# Shaping a nanobody against an abasic site processing protein

A cysteine directly after the opening methionine is the most distinctive residue of this site. The target is an abasic site processing protein from Myxococcia, or possibly one domain of it, and the binder is a 112-residue nanobody.

Target sequence: MCGRYTLTCPDENALIANLPFDAFSETRIELRPRYNIAPGQRSPVVYRDGGKLIVADALWGFERSSGGLAINARSETAERTAMFRDAFRSGRCLVPADGFLEWRREGRVNQPYLFRTDDGSLFTMAGLWKEGRYVVLTRDSAGEVEDVHDRMPVILTGERARQWLNEGELSEPPHLTRTAVSARINRIENDDARCIEPLAQGRFEFD

Starting nanobody: EVQLVESGGGLVQAGGSLRLSCVASGITSLSFFMAWYRQPPGNERDWVATILGESTKYADSVKGRFTVSRDNAKNTLYLQMNSLEPEDTATYYCWDDDEDIWGQGTLVTVSS

Structures and binding effects all come from computer prediction, with nothing measured. Numbering runs sequentially along each chain rather than following an antibody scheme. Each variant carries replacements in the binder and is compared with the incumbent, the best design up to that point.

## 1. T28E and S55Q

Thr28 in the binder's CDR1 only grazes target Arg105. Ser55 in CDR2 rests against target Ile188 and hydrogen-bonds to its backbone. With T28E and S55Q, the variant ranks worse and cannot be placed reliably on the target. Glutamine may be too long for the serine's niche, but the new charge at position 28 could also be responsible.

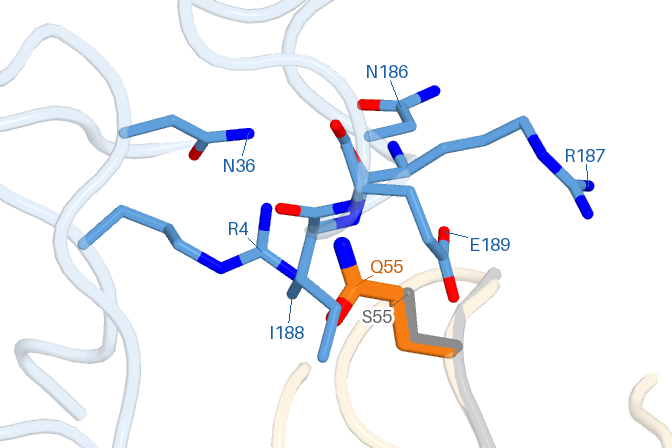
S55Q, overlaid on the incumbent's pose near target Asn186, Arg187 and Ile188, with the old side chain gray, the new one orange and target residues blue. Throughout, dashed lines are the polar contacts of just the one model drawn; only those that persist from model to model count as bonds in the text.

## 2. S55N and D100E

S55N puts a shorter amide beside target Ile188, while D100E lengthens a CDR3 acid that scarcely reaches target Arg64. Predicted affinity falls, and the binding geometry becomes uncertain. Asparagine is still larger than serine, though the two replacements cannot be judged separately.

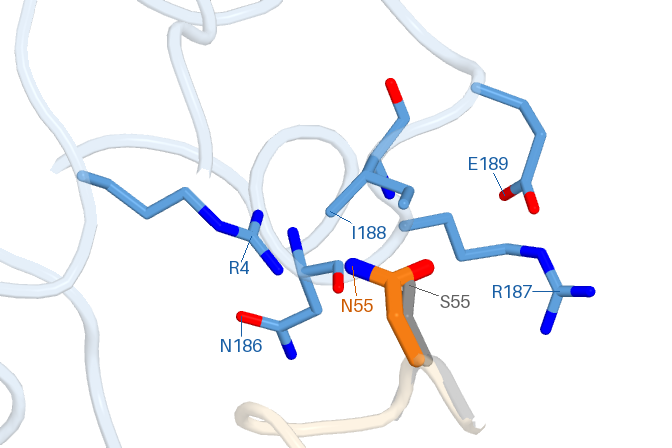
S55N, overlaid on the incumbent's pose near target Asn186, Ile188 and Glu189.

## 3. F33Y and S55Q

F33Y adds a hydroxyl to a CDR1 ring that lies against target Ile71, and S55Q again replaces the serine at target Ile188. The pair is predicted to be harmful, with no dependable model of the complex. The recurring glutamine is a suspect, but a hydroxyl may also sit poorly in a nonpolar contact.

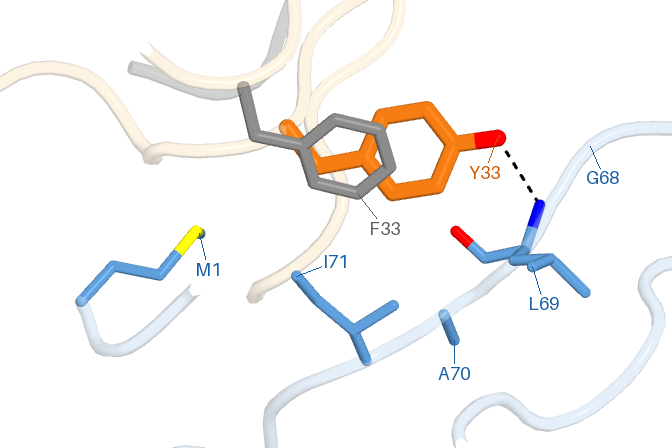
F33Y beside target Leu69, Ala70 and Ile71.

## 4. D98Q and E99R

These replacements remove neighboring acids from CDR3. Binder Asp98 touches target Met1 and hydrogen-bonds to its backbone, to His149 and, through its own backbone, to Arg74. Both Asp98 and Glu99 lie near the like charge of target Asp150.

Predicted affinity rises, and this variant becomes the incumbent. Gln98 keeps the bonds to target Met1 and His149, gives up the one to Arg74 and gains contact with Arg151. Arg99 forms a salt bridge with target Asp150. Elsewhere, binder Tyr37 gains a hydrogen bond to target Arg64, and Ser55 loses its bond to Ile188. Turning repulsion into attraction probably explains the gain, although each replacement's share is unknown.

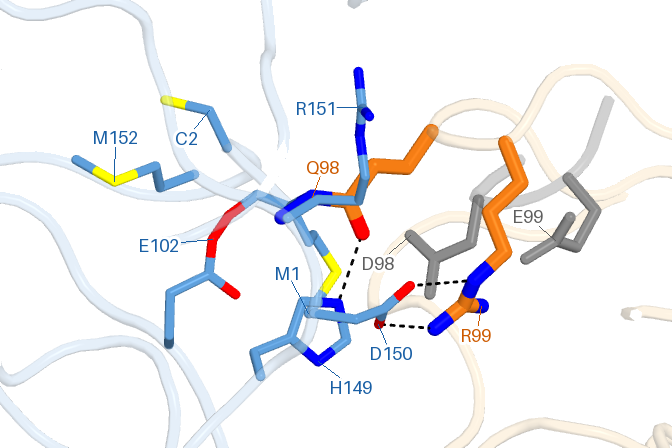
D98Q and E99R among target Met1, His149, Asp150 and Arg151.

## 5. Q98L

Binder Gln98 hydrogen-bonds to target His149 and the Met1 backbone, and leans on Met1 and Arg151. Q98L substitutes a nonpolar side chain of similar size. The variant ranks far worse and finds no convincing position on the target. Aspartate and glutamine can both satisfy these polar partners, whereas leucine probably leaves them unpaired.

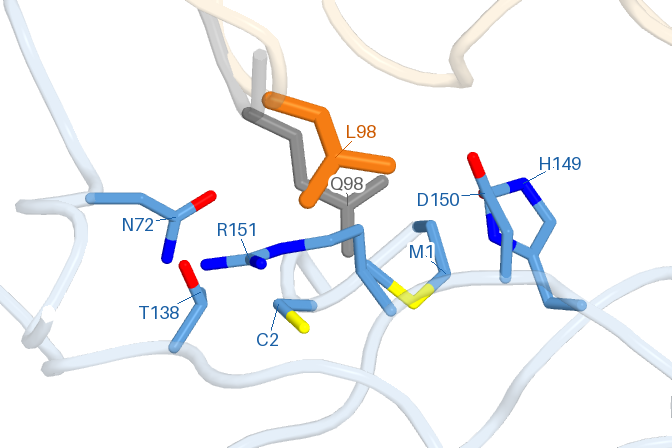
Q98L near target Met1, Cys2, His149 and Arg151.

## 6. T28W and F32Y

In the incumbent's CDR1, Thr28 makes a backbone hydrogen bond to target Arg105, and Phe32 nestles against target Met1, Arg4 and Trp103. With T28W and F32Y, predicted affinity rises sharply, giving a new incumbent.

Trp28 lies across target Val148, His149 and Asp150, where a helix runs into a loop. Tyr32 keeps the old ring contacts and adds a hydrogen bond to target Arg4. Binder Gly26 now makes a backbone bond to target Arg105, while framework residues Asn72 and Ala73 lose theirs. The broad indole plausibly covers surface that threonine cannot reach, but either replacement may contribute.

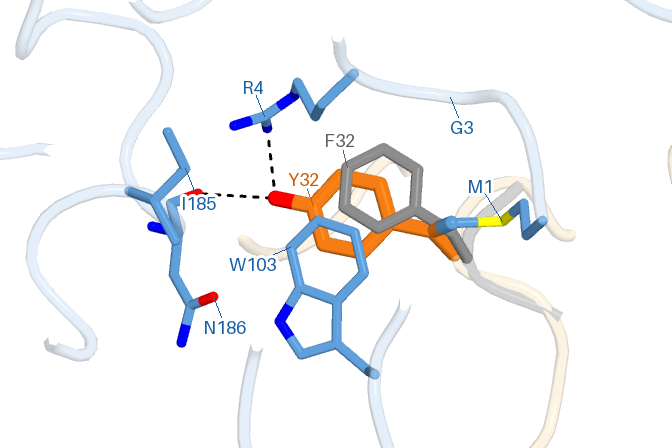
F32Y beside target Met1, Arg4 and Trp103.

## 7. D97N

Asp97 in the binder's CDR3 touches target Ile71 and hydrogen-bonds to the backbone of Ile71 and Asn72. D97N preserves its shape while removing its charge. The replacement is predicted to be harmful. Asn97 bonds to the target backbone at Leu69 and Ile71 instead, and binder Gln98 loses hydrogen bonds to target Glu102 and His149. Exchanging an acceptor oxygen for a donor group seems to shift the loop and disturb its neighbor.

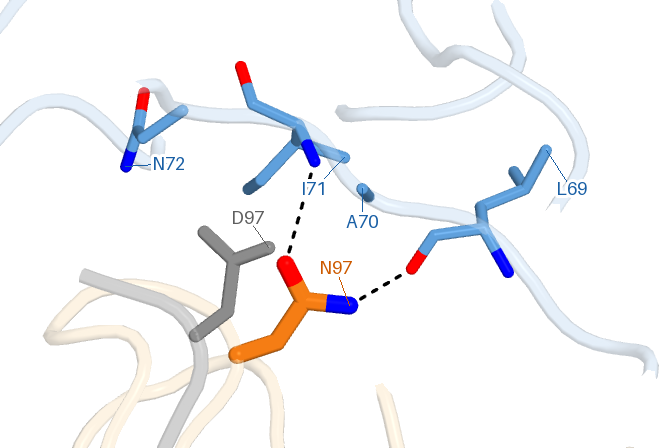
D97N along target Leu69, Ala70, Ile71 and Asn72.

## 8. Y32K and R99L

Y32K replaces the ring that meets target Met1, Arg4 and Trp103. R99L replaces the arginine that now hydrogen-bonds to target His149 as well as pairing with Asp150. Predicted affinity falls steeply, and the pose is unresolved. Either change could account for this: lysine would bring positive charge toward target Arg4, and leucine cannot form a salt bridge.

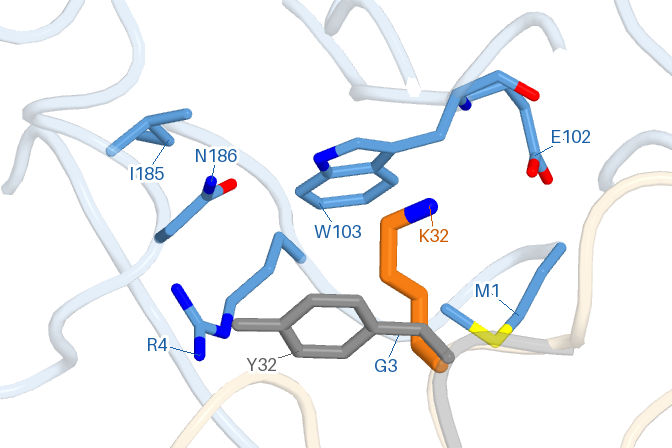
Y32K, overlaid on the incumbent's pose near target Met1, Arg4 and Trp103.

## 9. W28T and R99E

W28T and R99E restore starting residues in place of the tryptophan on target Val148, His149 and Asp150 and the arginine bonded to His149 and Asp150. The variant ranks far worse, with no trustworthy placement. Lost surface coverage and renewed repulsion from target Asp150 are both likely causes.

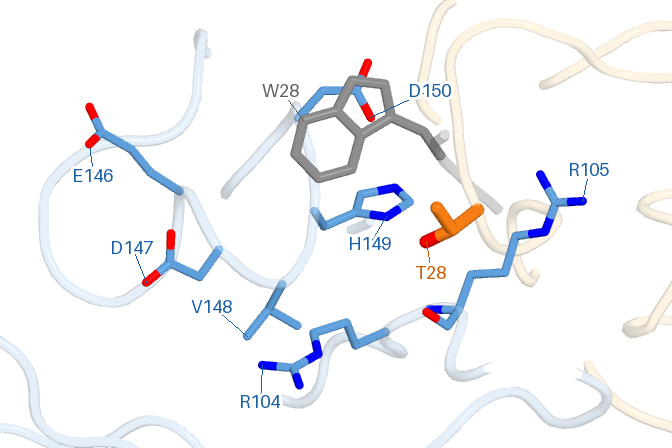
W28T, overlaid on the incumbent's pose near target Val148, His149 and Asp150.

## 10. S55K

Binder Ser55 now only brushes target Ile188, and S55K puts a long, charged side chain there. This single replacement is predicted to be very harmful, leaving the complex ill defined. So faint a contact does not explain so large an effect. Limited room would fit both this result and the earlier glutamine and asparagine variants.

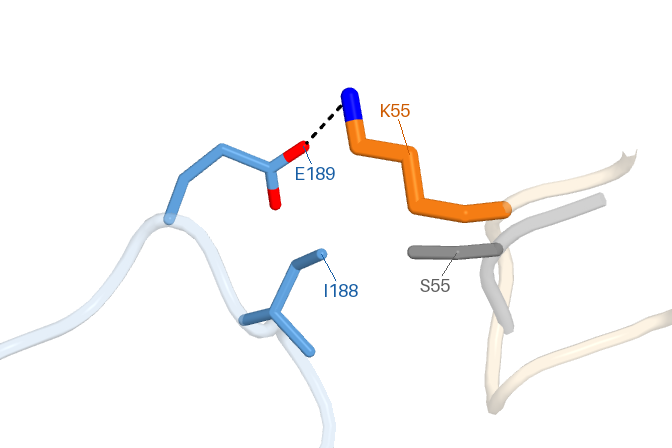
S55K beside target Ile188 and Glu189.

## 11. G26M and I27L

In CDR1, Gly26 bonds through its backbone to target Arg105, which Ile27 only skims. After G26M and I27L, predicted affinity falls. Both contacts persist, but binder Trp28 slips off target Val148. The replacements may alter the loop's shape enough to unseat the tryptophan.

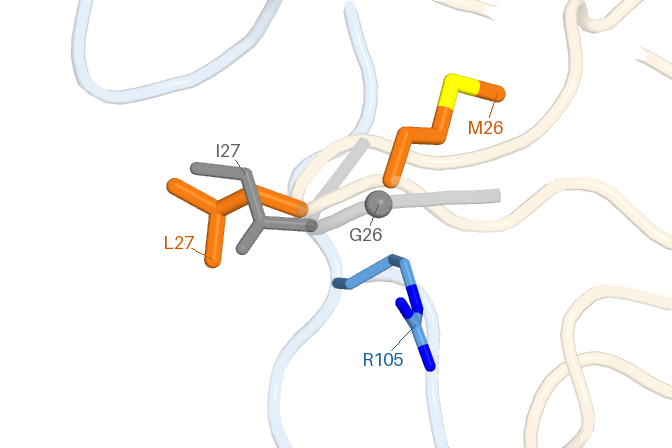
G26M and I27L near target Arg105.

## 12. W28K

W28K trades the indole lying on target Val148, His149 and Asp150 for a flexible cation. The variant ranks worse. Lys28 hydrogen-bonds to the backbone of target Glu146, and binder Ser29 gains a bond to His149, but the ring's contacts disappear. So do the bond from binder Gly26 to target Arg105 and the salt bridge from binder Glu54 to target Arg187. Despite the nearby acids, this patch appears to favor a broad ring over a positive charge.

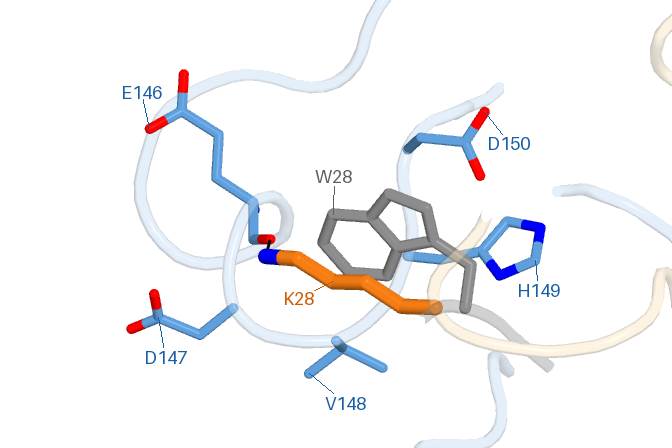
W28K near target Glu146, Val148, His149 and Asp150.

## 13. F33W and D97L

F33W enlarges a ring that now sits against target Pro39, Leu69 and Ile71. D97L replaces the acid bonded to the target backbone at Ile71 and Asn72. Together they are predicted to be strongly harmful, and no reliable pose emerges. Leucine's side chain cannot make those hydrogen bonds, and tryptophan may crowd its pocket, but neither effect is isolated.

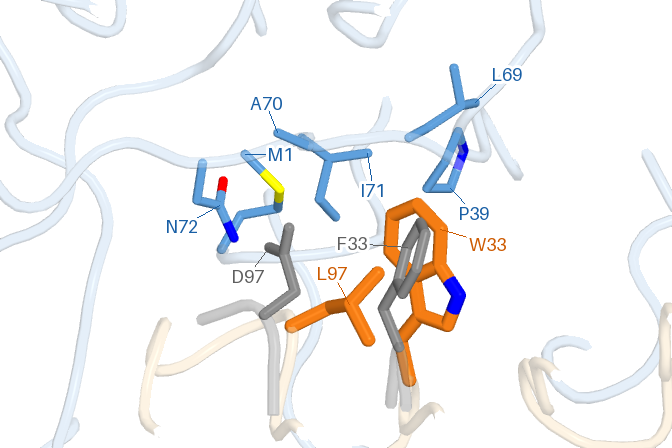
F33W and D97L near target Pro39, Leu69, Ile71 and Asn72.

## 14. Y32H

Binder Tyr32 contacts target Met1, Arg4 and Trp103 and hydrogen-bonds to Arg4. Y32H installs a smaller, polar ring. The variant ranks better and becomes the incumbent.

His32 retains only the contact with target Trp103, while binder Trp95 gains contact with target Arg64. These changes do not readily explain the improvement, though a compact ring may let the surrounding loops settle. The tyrosine's hydrogen bond appears dispensable.

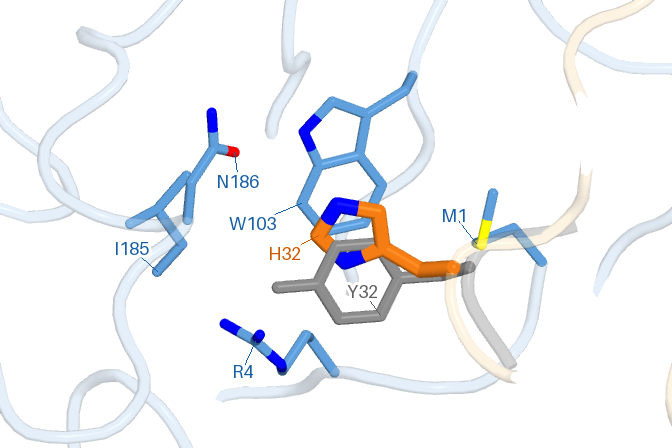
Y32H beside target Met1, Arg4 and Trp103.

## 15. G53R and S55L

In CDR2, Gly53 lies just within reach of target Arg4 and Asn186, and Ser55 rests on target Ile188. With G53R and S55L, predicted affinity falls a long way, and the binder's placement is uncertain. Both replacements add bulk to a possibly tight space, and the arginine might also be repelled by target Arg4.

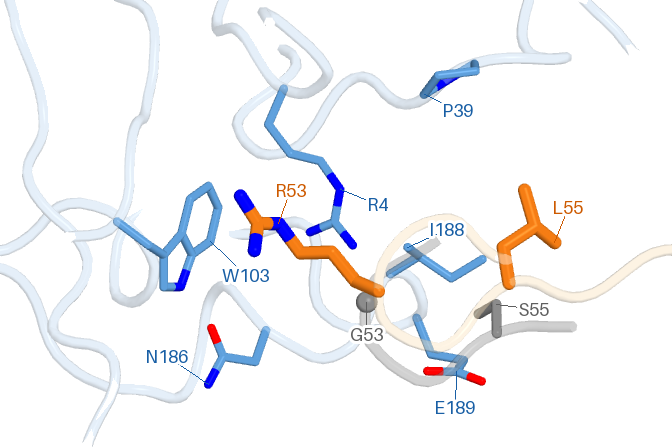
G53R and S55L near target Arg4, Asn186 and Ile188.

## 16. R99G

R99G removes the side chain that hydrogen-bonds to target His149 and pairs with Asp150. The variant ranks far worse. Gly99 keeps only a marginal contact with target Arg74. Binder Ser55 regains its bond to target Ile188, but CDR1 loses contacts with target Pro39, Arg105 and Val148. Since glycine adds no repulsion, the arginine seems valuable in its own right, though extra loop flexibility may also matter.

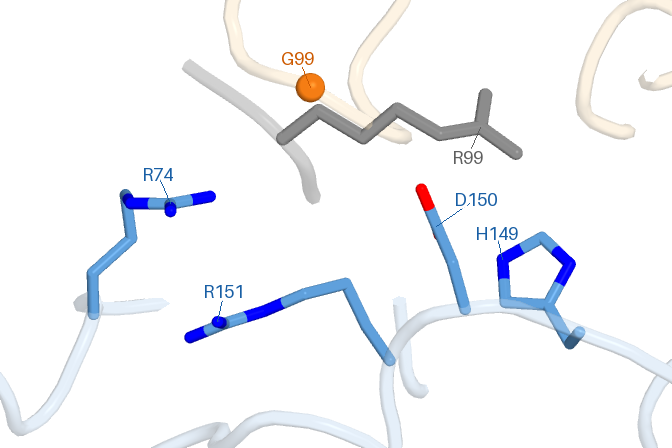
R99G near target Arg74, His149 and Asp150.

## What the target favors

The best design is variant 14, which carries T28W, F32H, D98Q and E99R. It ranks far better than the starting nanobody, and its interface is predicted with confidence.

Final nanobody: EVQLVESGGGLVQAGGSLRLSCVASGIWSLSHFMAWYRQPPGNERDWVATILGESTKYADSVKGRFTVSRDNAKNTLYLQMNSLEPEDTATYYCWDDQRDIWGQGTLVTVSS

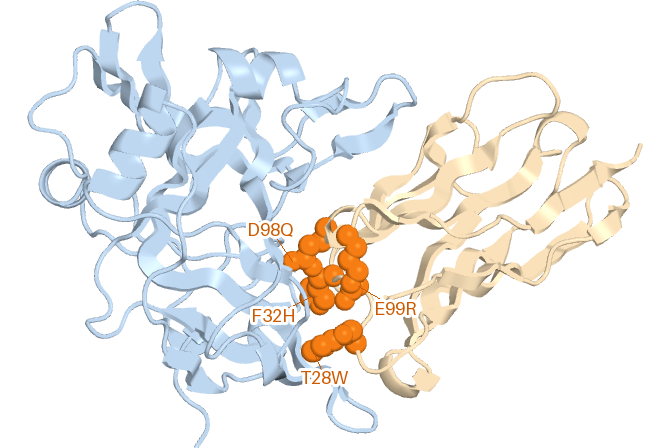
The final complex, with the target pale blue, the binder pale orange and side chains that differ from the start as orange spheres.

The predictions favor a binder that engages target His149 and Asp150 from both CDR1 and CDR3. Binder position 28 suits a broad aromatic ring, and position 99 an arginine paired with target Asp150. Position 98 suits a polar side chain such as glutamine, which in the final model bonds to target Met1, Glu102 and His149 and touches Cys2. Position 97 favors aspartate against the target backbone at Ile71 and Asn72.

Around this core, the predictions favor histidine over tyrosine at binder position 32, against target Trp103, and a small serine at 55, beside target Ile188. Binder Phe33, on target Pro39, Leu69 and Ile71, is best retained, although it is only ever replaced alongside another residue. Framework Tyr37 and Trp47 hold the target stretch from Arg64 to Gly68 but remain untested.

The changes the predictions argue against are acids facing target Asp150, loss of the arginine at binder position 99, nonpolar side chains in the hydrogen-bonding positions of CDR3, added bulk in CDR2, and CDR1 replacements that dislodge Trp28.